# Designing an antibody Fv against antibiotic biosynthesis monooxygenase

The target is antibiotic biosynthesis monooxygenase from Actinomycetes.

Target sequence: MTAVTLMMLARIPEDGLPAFDTYENTVLPLLARYRGTLERRLRGTDDRTEIHLITFASEADYQAYRKDPERLAAAPGLQASRAEVEVFTVRDLG

Starting Fv, numbered sequentially along each chain: VH: QVQLQQSGPELVKPGVSVKISCKASGYTNKYYLMYWVKQRPGQGLEWIGWIYPYDGDTKYNEKFKGKATLTADTSSSTASMQLSSLTSEDSAVYFCARVVSPGMDYWGQGTSVTVSS VL: DIVLTQSPASLAVSLGQRATISCRASESLSAGDLNYLNWYQQKPGQPPKLLIYRASKLASGIPARFSGSGSRTDFTLTINPVEADDVATYYCQQQTPQSMTFGSGTKLEIK

The two are predicted to dock like this:
């Protein structure tokens, strides 16, 4: 099994932050169900961007997290925030 | 009002196939997994698999691979399960179900399939 | 696969008394402070009905005489007081995108 490292970048509109925060509070605890770890969580000083560094023990764990029923049920809230989210698979170069 | 309406009872002979439908109403169905569950008379509940209508992804309980095929049509808000090569072991009530939040789920009314010679 | 072992298989309880049903999981259902075990009620001819989620949270529309407790591998459903409408079979359940598992069921009757 090969660990997976991801970087998430979110760009959050001015009026979307409360909905985005509600979404994050719902889904980030779910990482632990799938051997996922939130290594870093950073927010821009203007509250308009957020960055996560996340690891999963395997690709299968990451794909399971993506299909978690509670995470899926939270998706309308993320959509309502109108945040633009990008996720990158990355390697740690030290 | 959220509802899952399943197709009616089936009485079929061994060796044929049957298709059970589950139509969702009251909200957009493509963003939630649709689960399928089997219950033989007087017995417990057994997971068959799920389908994610948004992208068509599926996961099957190994016991049902080759027996059940799950599909979804988002334009009609309908998920379907085909059961192939029916035997008496397939006689059961079949449920569709979905979770819309941690404390709220919806179940279809069940579809009875009876396989008799 | 996660196995859920439920006990007892059947239970007879007088009206107004307490009923207790146990569920043991073959591996921990905890992640952080949360415990991912659900309880369902099923009456003949009906689909299962969600009672308790996340081990201890009451589902929408369910009366407070139903409660759940437990963590990791050991979980309990309590019905107190038992009413006539509670005659049913009760299942513990867990689910992830990789599998969904039900306990074997506990049939509750009024004695």
């Amino acid at each position: 099994m090969t660990a997976v490292t991801l970087m998430m970048l979110a760009r959050i509109p001015e009026d979307g932050l409360p909905a985005f925060d509600t979404y994050e509070n719902t889904v980030l605890p779910l990482l632990a169900r799938y051997r996922g770890t939130l290594e870093r969580r950073l927010r821009g000083t203007d509250d308009r961007t957020e960055i996560h560094l996340i690891t999963f023990a395997s690709e299968a764990d990451y794909q399971a997290y993506r299909k978690d029923p509670e995470r899926l049920a939270a998706a309308p809230g993320l959509q309502a925030s109108r945040a633009e989210v990008e996720v990158f698979t990355v390697r740690d170069l030290g | 009002q959220v509802q899952l309406q399943q197709s009616g009872p089936e009485l079929v002979k061994p060796g044929v196939s049957v298709k059970i439908s589950c139509k969702a109403s009251g909200y957009t169905n493509k963003y939630y997994l649709m689960y399928w569950v089997k219950q033989r008379p007087g017995q417990g509940l057994e997971w068959i698999g799920w389908i994610y209508p948004y992208d068509g992804d599926t996961k099957y309980n190994e016991k049902f691979k080759g027996k059940a095929t799950l599909t979804a049509d988002t334009s009609s808000s309908t998920a379907s399960m085909q059961l192939s090569s029916l035997t008496s072991e397939d006689s059961a009530v079949y449920f569709c179900a979905r979770v819309v939040s941690p404390g709220m789920d919806y179940w279809g009314q069940g579809t009875s399939v009876t396989v008799s010679s | 696969d996660i196995v859920l072992t439920q006990s007892p298989a059947s239970l007879a309880v007088s009206l107004g008394q307490r009923a207790t049903i146990s569920c043991r999981a073959s591996e921990s259902l905890s992640a952080g402070d949360l415990n991912y075990l659900n309880w369902y009620q099923q009456k003949p001819g009906q689909p299962p009905k969600l009672l308790i989620y996340r081990a201890s949270k009451l589902a929408s529309g369910i009366p407070a005489r139903f409660s759940g407790s437990g963590s990791r591998t050991d979980f309990t459903l309590t019905i107190n007081p038992v009413e006539a409408d509670d005659v049913a079979t009760y299942y513990c359940q867990q689910q992830t995108p990789q599998s969904m598992t039900f306990g074997s069921g506990t049939k509750l009757e009024i004695k």

All structures and binding outcomes here are computed predictions, not laboratory measurements.

## Heavy-chain D55T

The first candidate replaces heavy-chain D55, a CDR-H2 residue that forms a salt bridge with target K67, with threonine. The change is predicted to be very harmful, and the variant has no reliably modelled position on the target. Threonine can form hydrogen bonds but is neutral, so the likely cost is the lost charge pairing with the lysine.

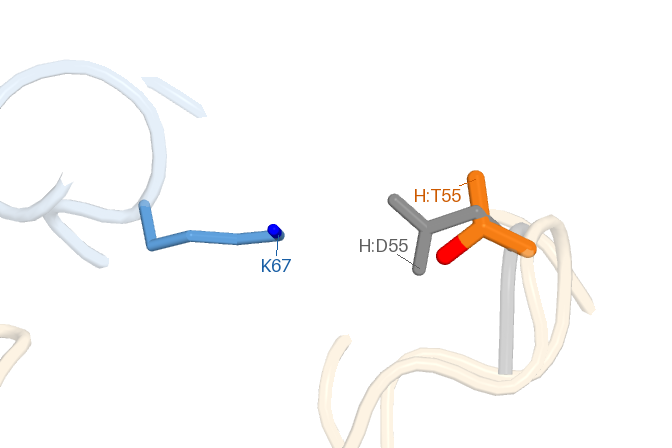
Heavy-chain D55T beside target K67, with the variant overlaid on the parent's pose; close-ups show the old side chain in gray, the new one in orange and target residues in blue. Only one of the repeated predictions is pictured each time, with dashes for its possible hydrogen bonds; the description keeps to bonds found in a majority of the models.

## Heavy-chain Y52L

Also in CDR-H2, heavy-chain Y52 rests against target K67 and L72. Leucine in its place is expected to hurt, and the resulting complex is uncertain. A flat aromatic ring can lie along the hydrocarbon stem of a lysine while also meeting a neighbouring leucine. A shorter, branched side chain probably cannot cover the same surface.

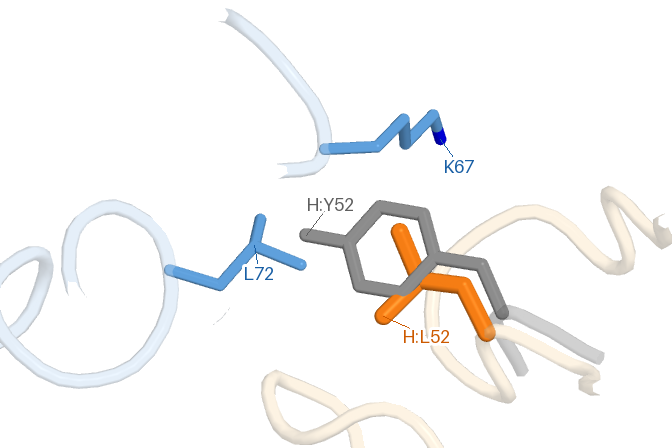
Heavy-chain Y52L with target K67 and L72.

## Light-chain A31N

Light-chain A31, in CDR-L1, sits against A32 and R33 on a target helix. With asparagine here, the change is predicted to be severely damaging, and no dependable binding arrangement emerges. Alanine's methyl group lets a loop approach a helix closely, and a larger polar amide may find neither room nor hydrogen-bond partners there.

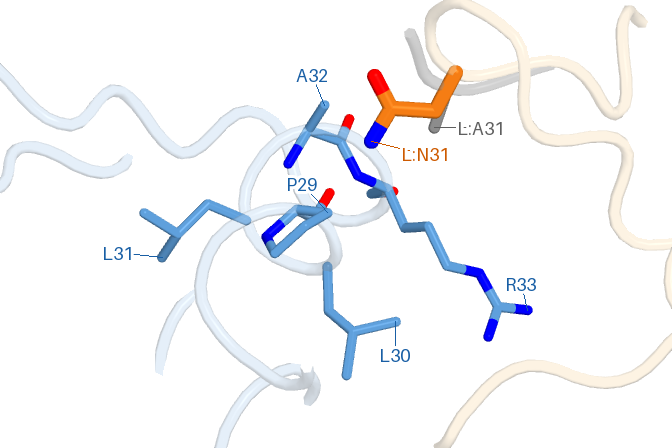
Light-chain A31N, overlaid on the parent's pose, with target P29, L30, L31, A32 and R33.

## Light-chain R54T

This candidate puts threonine at light-chain R54, the CDR-L2 residue that makes a salt bridge with target E70. It is expected to hurt badly, and the placement of the Fv becomes unclear. Threonine has neither the reach nor the positive charge of arginine, which presumably leaves the target's glutamate without its partner.

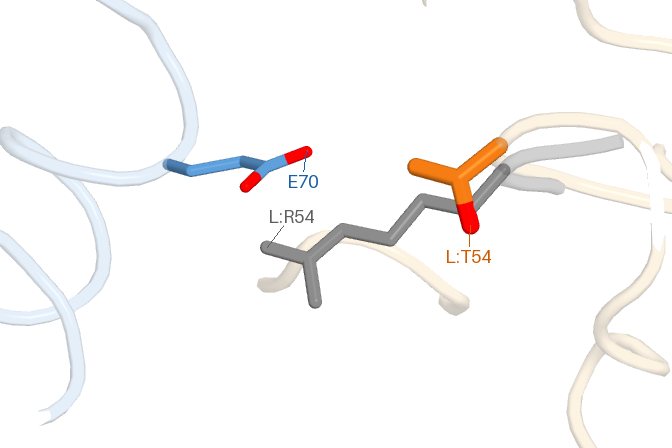
Light-chain R54T, overlaid on the parent's pose, with target E70.

## Heavy-chain D57Y

Like heavy-chain D55, heavy-chain D57 pairs its charge with target K67 from CDR-H2. Exchanging it for tyrosine is predicted to be highly damaging, with no trustworthy model of the complex. The change removes a charge and adds a bulky ring, and either could matter. Together with heavy-chain D55T, it suggests that neither aspartate can cover for the other. The parent sequence is still the starting one.

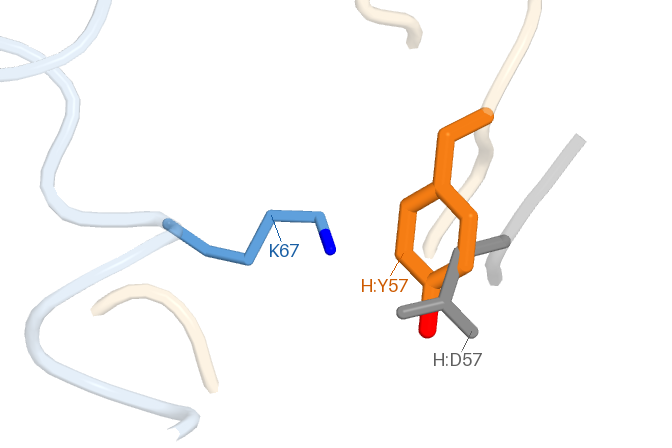
Heavy-chain D57Y with target K67.

## Light-chain Y36F

Light-chain Y36, in CDR-L1, lies against target L30 and R33. Phenylalanine keeps the ring and drops the hydroxyl. This change is predicted to be helpful, and it enters the parent sequence.

The new ring touches the same target residues, so the contacts do not explain the gain. One possibility is that the hydroxyl was partly buried without a good partner, paying a price for leaving water that phenylalanine avoids.

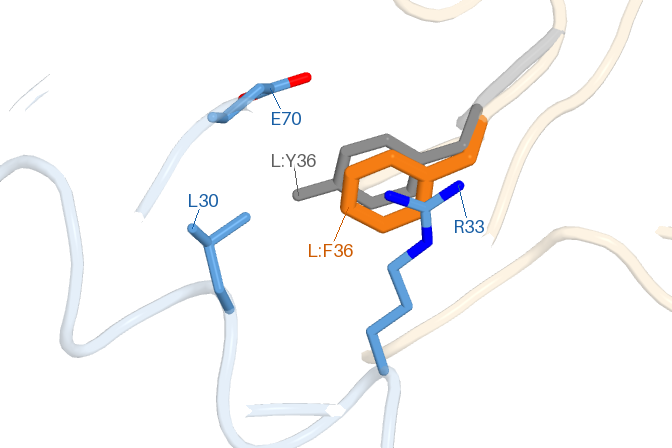
Light-chain Y36F with target L30, R33 and E70.

## Light-chain P97A

In CDR-L3, light-chain P97 contacts target Y34, A64, K67 and D68. Alanine at this position is predicted to be advantageous, so the parent sequence now carries light-chain Y36F/P97A.

Light-chain A97 still touches target Y34, A64 and K67, and it adds a backbone hydrogen bond to Y34. Light-chain T96 and Q98 also come against that tyrosine, and Q98 meets target A64, while light-chain A31 loses contact with target R33. Proline restricts the backbone and has no amide hydrogen to donate. Replacing it with a small residue plausibly lets the loop settle around target Y34.

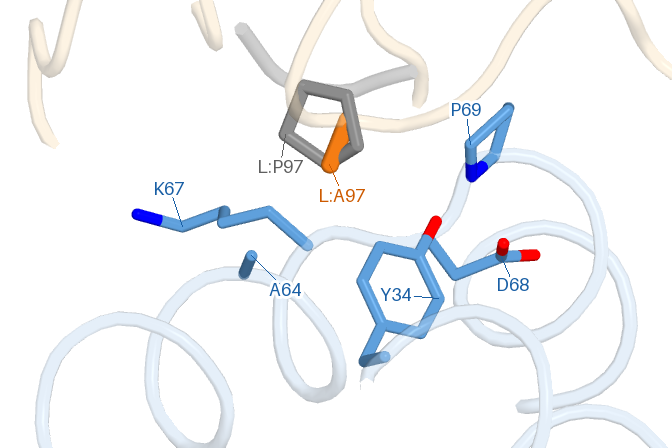
Light-chain P97A with target Y34, A64, K67, D68 and P69.

## Heavy-chain V99E

Heavy-chain V99, in CDR-H3, only grazes target P69. A glutamate here is expected to hurt a great deal.

The longer side chain does reach target P69, but it brings a negative charge close to target E70, and repulsion is a likely cause. The effects also spread across the interface. Light-chain A31 regains target R33, but light-chain T96 and Q98 leave target Y34, and light-chain A97 loses its hydrogen bond to it.

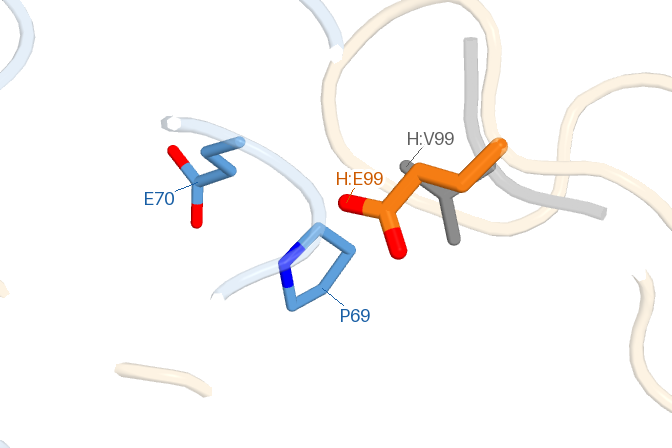
Heavy-chain V99E with target P69 and E70.

## Heavy-chain L33E

The next candidate places glutamate at heavy-chain L33, a CDR-H1 residue touching target P69 and L72. The change is predicted to be strongly harmful, and the Fv cannot be positioned with confidence. Proline and leucine offer a nonpolar surface, so a carboxylate pressed against them would probably give up its water with nothing in return.

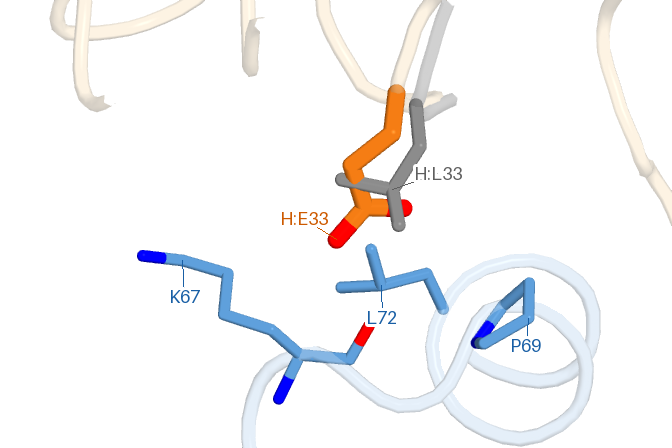
Heavy-chain L33E, overlaid on the parent's pose, with target K67, P69 and L72.

## Light-chain A97E

Light-chain A97 makes its backbone hydrogen bond to target Y34 and nestles against Y34, A64 and K67. Changing it to glutamate is predicted to be very damaging.

The glutamate touches target A64 and K67 but forms no salt bridge with the lysine. Light-chain residues 96 to 98 all lose target Y34, and heavy-chain W50 loses target K67, although light-chain A31 recovers target R33. A nearby opposite charge does not guarantee a pairing, and this side chain seems too large for the site.

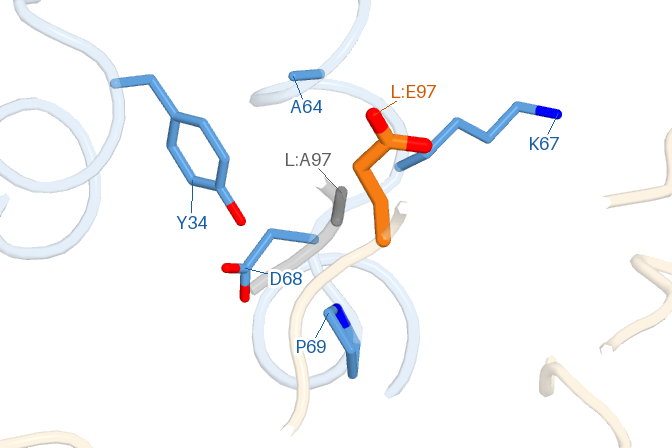
Light-chain A97E with target Y34, A64, K67, D68 and P69.

## Heavy-chain V99F

Here phenylalanine replaces heavy-chain V99, with its marginal contact to target P69. The change is predicted to be harmful.

The ring meets target P69, E70 and A73. Heavy-chain Y31 gains target P76, heavy-chain W50 gains target L72, and heavy-chain Y52 forms a hydrogen bond to the L72 backbone. However, heavy-chain W50 and Y52 both leave target K67, and the salt bridge from heavy-chain D55 breaks. The bulky ring appears to shift the heavy chain, trading its hold on the lysine for less valuable contacts.

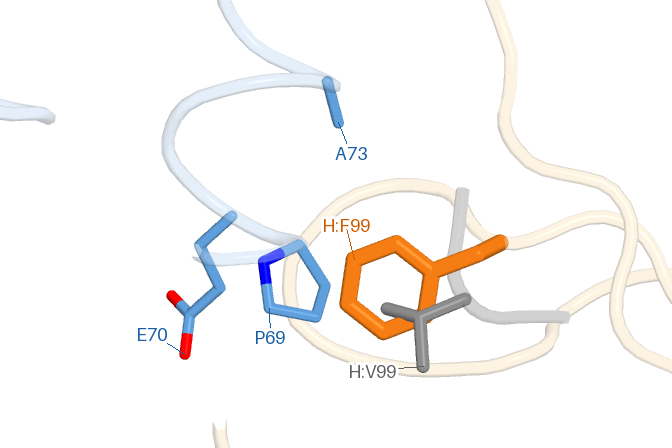
Heavy-chain V99F with target P69, E70 and A73.

## Light-chain A97V

Valine is a modest, uncharged enlargement of light-chain A97, which touches target Y34, A64 and K67 and hydrogen-bonds to Y34. This candidate is expected to hurt substantially.

As with glutamate, target A64 and K67 stay in contact and light-chain A31 regains target R33, while light-chain residues 96 to 98 lose target Y34. Since proline, glutamate and valine all fare worse than alanine, size and backbone fit are a better explanation than charge alone.

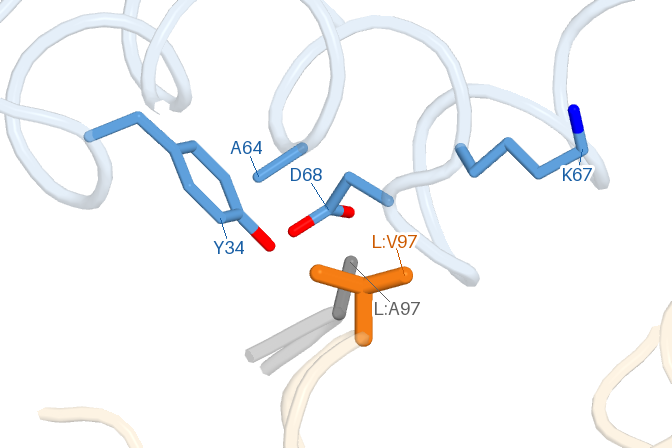
Light-chain A97V with target Y34, A64, K67 and D68.

## Heavy-chain V99L

Leucine extends heavy-chain V99, which just brushes target P69, by one carbon. The change is expected to help, and it joins light-chain Y36F/P97A in the parent sequence.

Heavy-chain L99 lies against target P69 and E70, with no notable rearrangement elsewhere. The series suggests a small gap that valine underfills and phenylalanine overfills. Leucine spans it without the negative charge that glutamate brings near target E70.

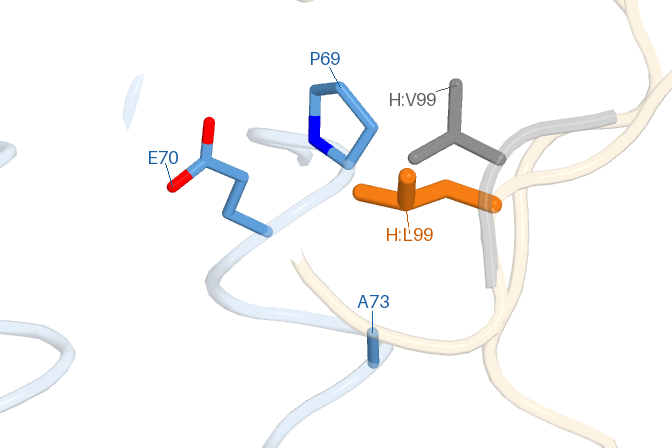
Heavy-chain V99L with target P69, E70 and A73.

## Light-chain T96D

Light-chain T96, in CDR-L3, rests on target Y34. An aspartate at this position is predicted to be damaging.

It makes only glancing contact with target R33, Y34, D68 and P69, and light-chain Q98 also loses Y34. Across the interface, heavy-chain Y32 and L33 gain target A73 and P69 respectively, while heavy-chain N29 and Y31 lose target P76 and A75. The aspartate forms no salt bridge with the arginine and probably suits the tyrosine ring less well than threonine, which has a methyl group.

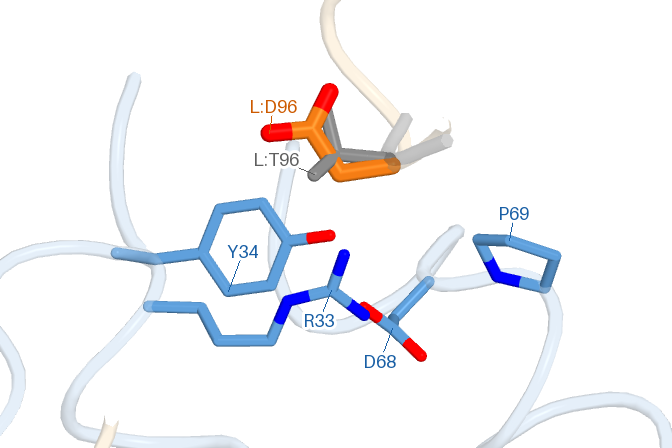
Light-chain T96D with target R33, Y34, D68 and P69.

## Heavy-chain L33F

In the current parent sequence, heavy-chain L33 contacts target L72. Phenylalanine keeps the position hydrophobic while enlarging it, and is predicted to be severely harmful.

The ring touches target P69 as well as L72, and light-chain A31 regains target R33. Yet heavy-chain W50 loses target K67, light-chain T96 loses target Y34, and the hydrogen bond from light-chain A97 disappears. The extra bulk likely wedges the Fv out of position. Read alongside the glutamate variant, this points to a site that needs both nonpolar character and moderate size.

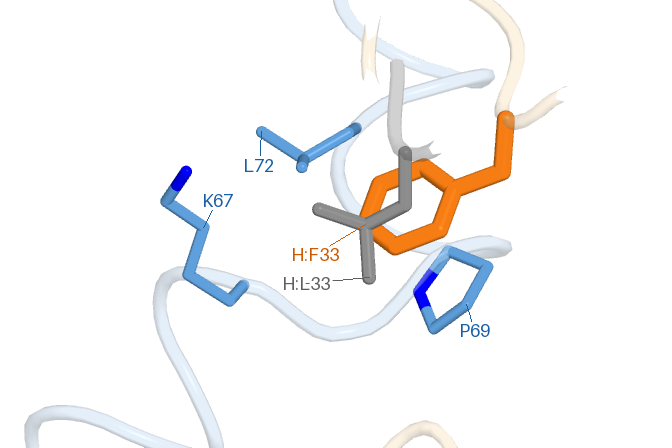
Heavy-chain L33F with target K67, P69 and L72.

## Heavy-chain Y35I

Heavy-chain Y35, in CDR-H1, has only a faint contact with target P69. Replacing it with isoleucine is expected to hurt.

The isoleucine makes no lasting contact with the target. Heavy-chain Y31 moves from target A75 to P76 and Q79, heavy-chain Y32 gains target P76 as heavy-chain N29 loses it, and heavy-chain W50 leaves target K67. So faint an original contact hardly explains the outcome. The tyrosine may instead support the neighbouring binder residues.

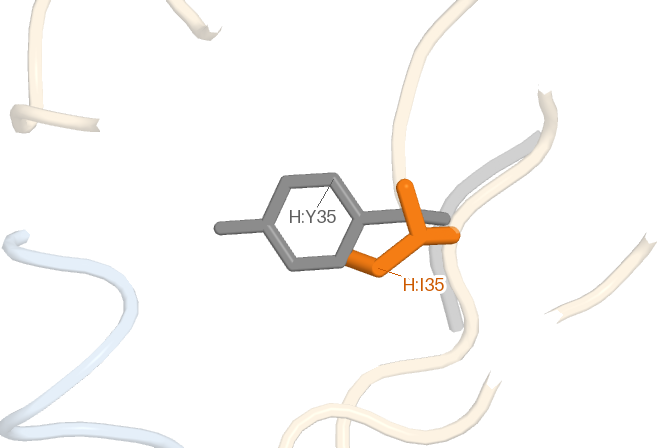
Heavy-chain Y35I, with the parent overlaid on the variant's pose and no target residue near enough to draw.

## The resulting design

The best design combines light-chain Y36F/P97A with heavy-chain V99L. Together these changes are predicted to be highly advantageous relative to the start, and the interface is modelled with confidence.

Final sequence: VH: QVQLQQSGPELVKPGVSVKISCKASGYTNKYYLMYWVKQRPGQGLEWIGWIYPYDGDTKYNEKFKGKATLTADTSSSTASMQLSSLTSEDSAVYFCARLVSPGMDYWGQGTSVTVSS VL: DIVLTQSPASLAVSLGQRATISCRASESLSAGDLNFLNWYQQKPGQPPKLLIYRASKLASGIPARFSGSGSRTDFTLTINPVEADDVATYYCQQQTAQSMTFGSGTKLEIK

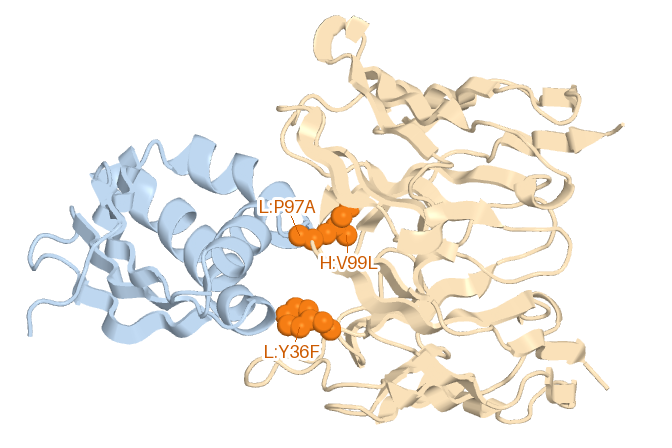
The whole final complex, with the target in pale blue, the binder in pale orange and the side chains that differ from the start as orange spheres.

## What this target wants from a binder

The predictions favor charged partners for target K67 and E70. Heavy-chain D55 and D57 pair with the lysine while heavy-chain W50 and Y52 lie against it, and light-chain R54 pairs with the glutamate.

Around target P69 and L72, they favor medium-sized nonpolar side chains, with leucine the best of those tried at heavy-chain 33 and 99. Tyrosine is preferred to isoleucine at heavy-chain 35, despite its slight direct contact.

Along the target helix spanning L30 to Y34, they favor phenylalanine at light-chain 36 and alanine at light-chain 31. Alanine at light-chain 97, flanked by T96 and Q98, lets CDR-L3 fit against target Y34 and hydrogen-bond to it through the backbone.

The predictions disfavor removing the salt bridges, enlarging either alanine, and placing acids at heavy-chain 33 and 99 or light-chain 96 and 97. They also disfavor phenylalanine at either leucine site, where added local contact comes at the expense of the hold on target K67 or Y34.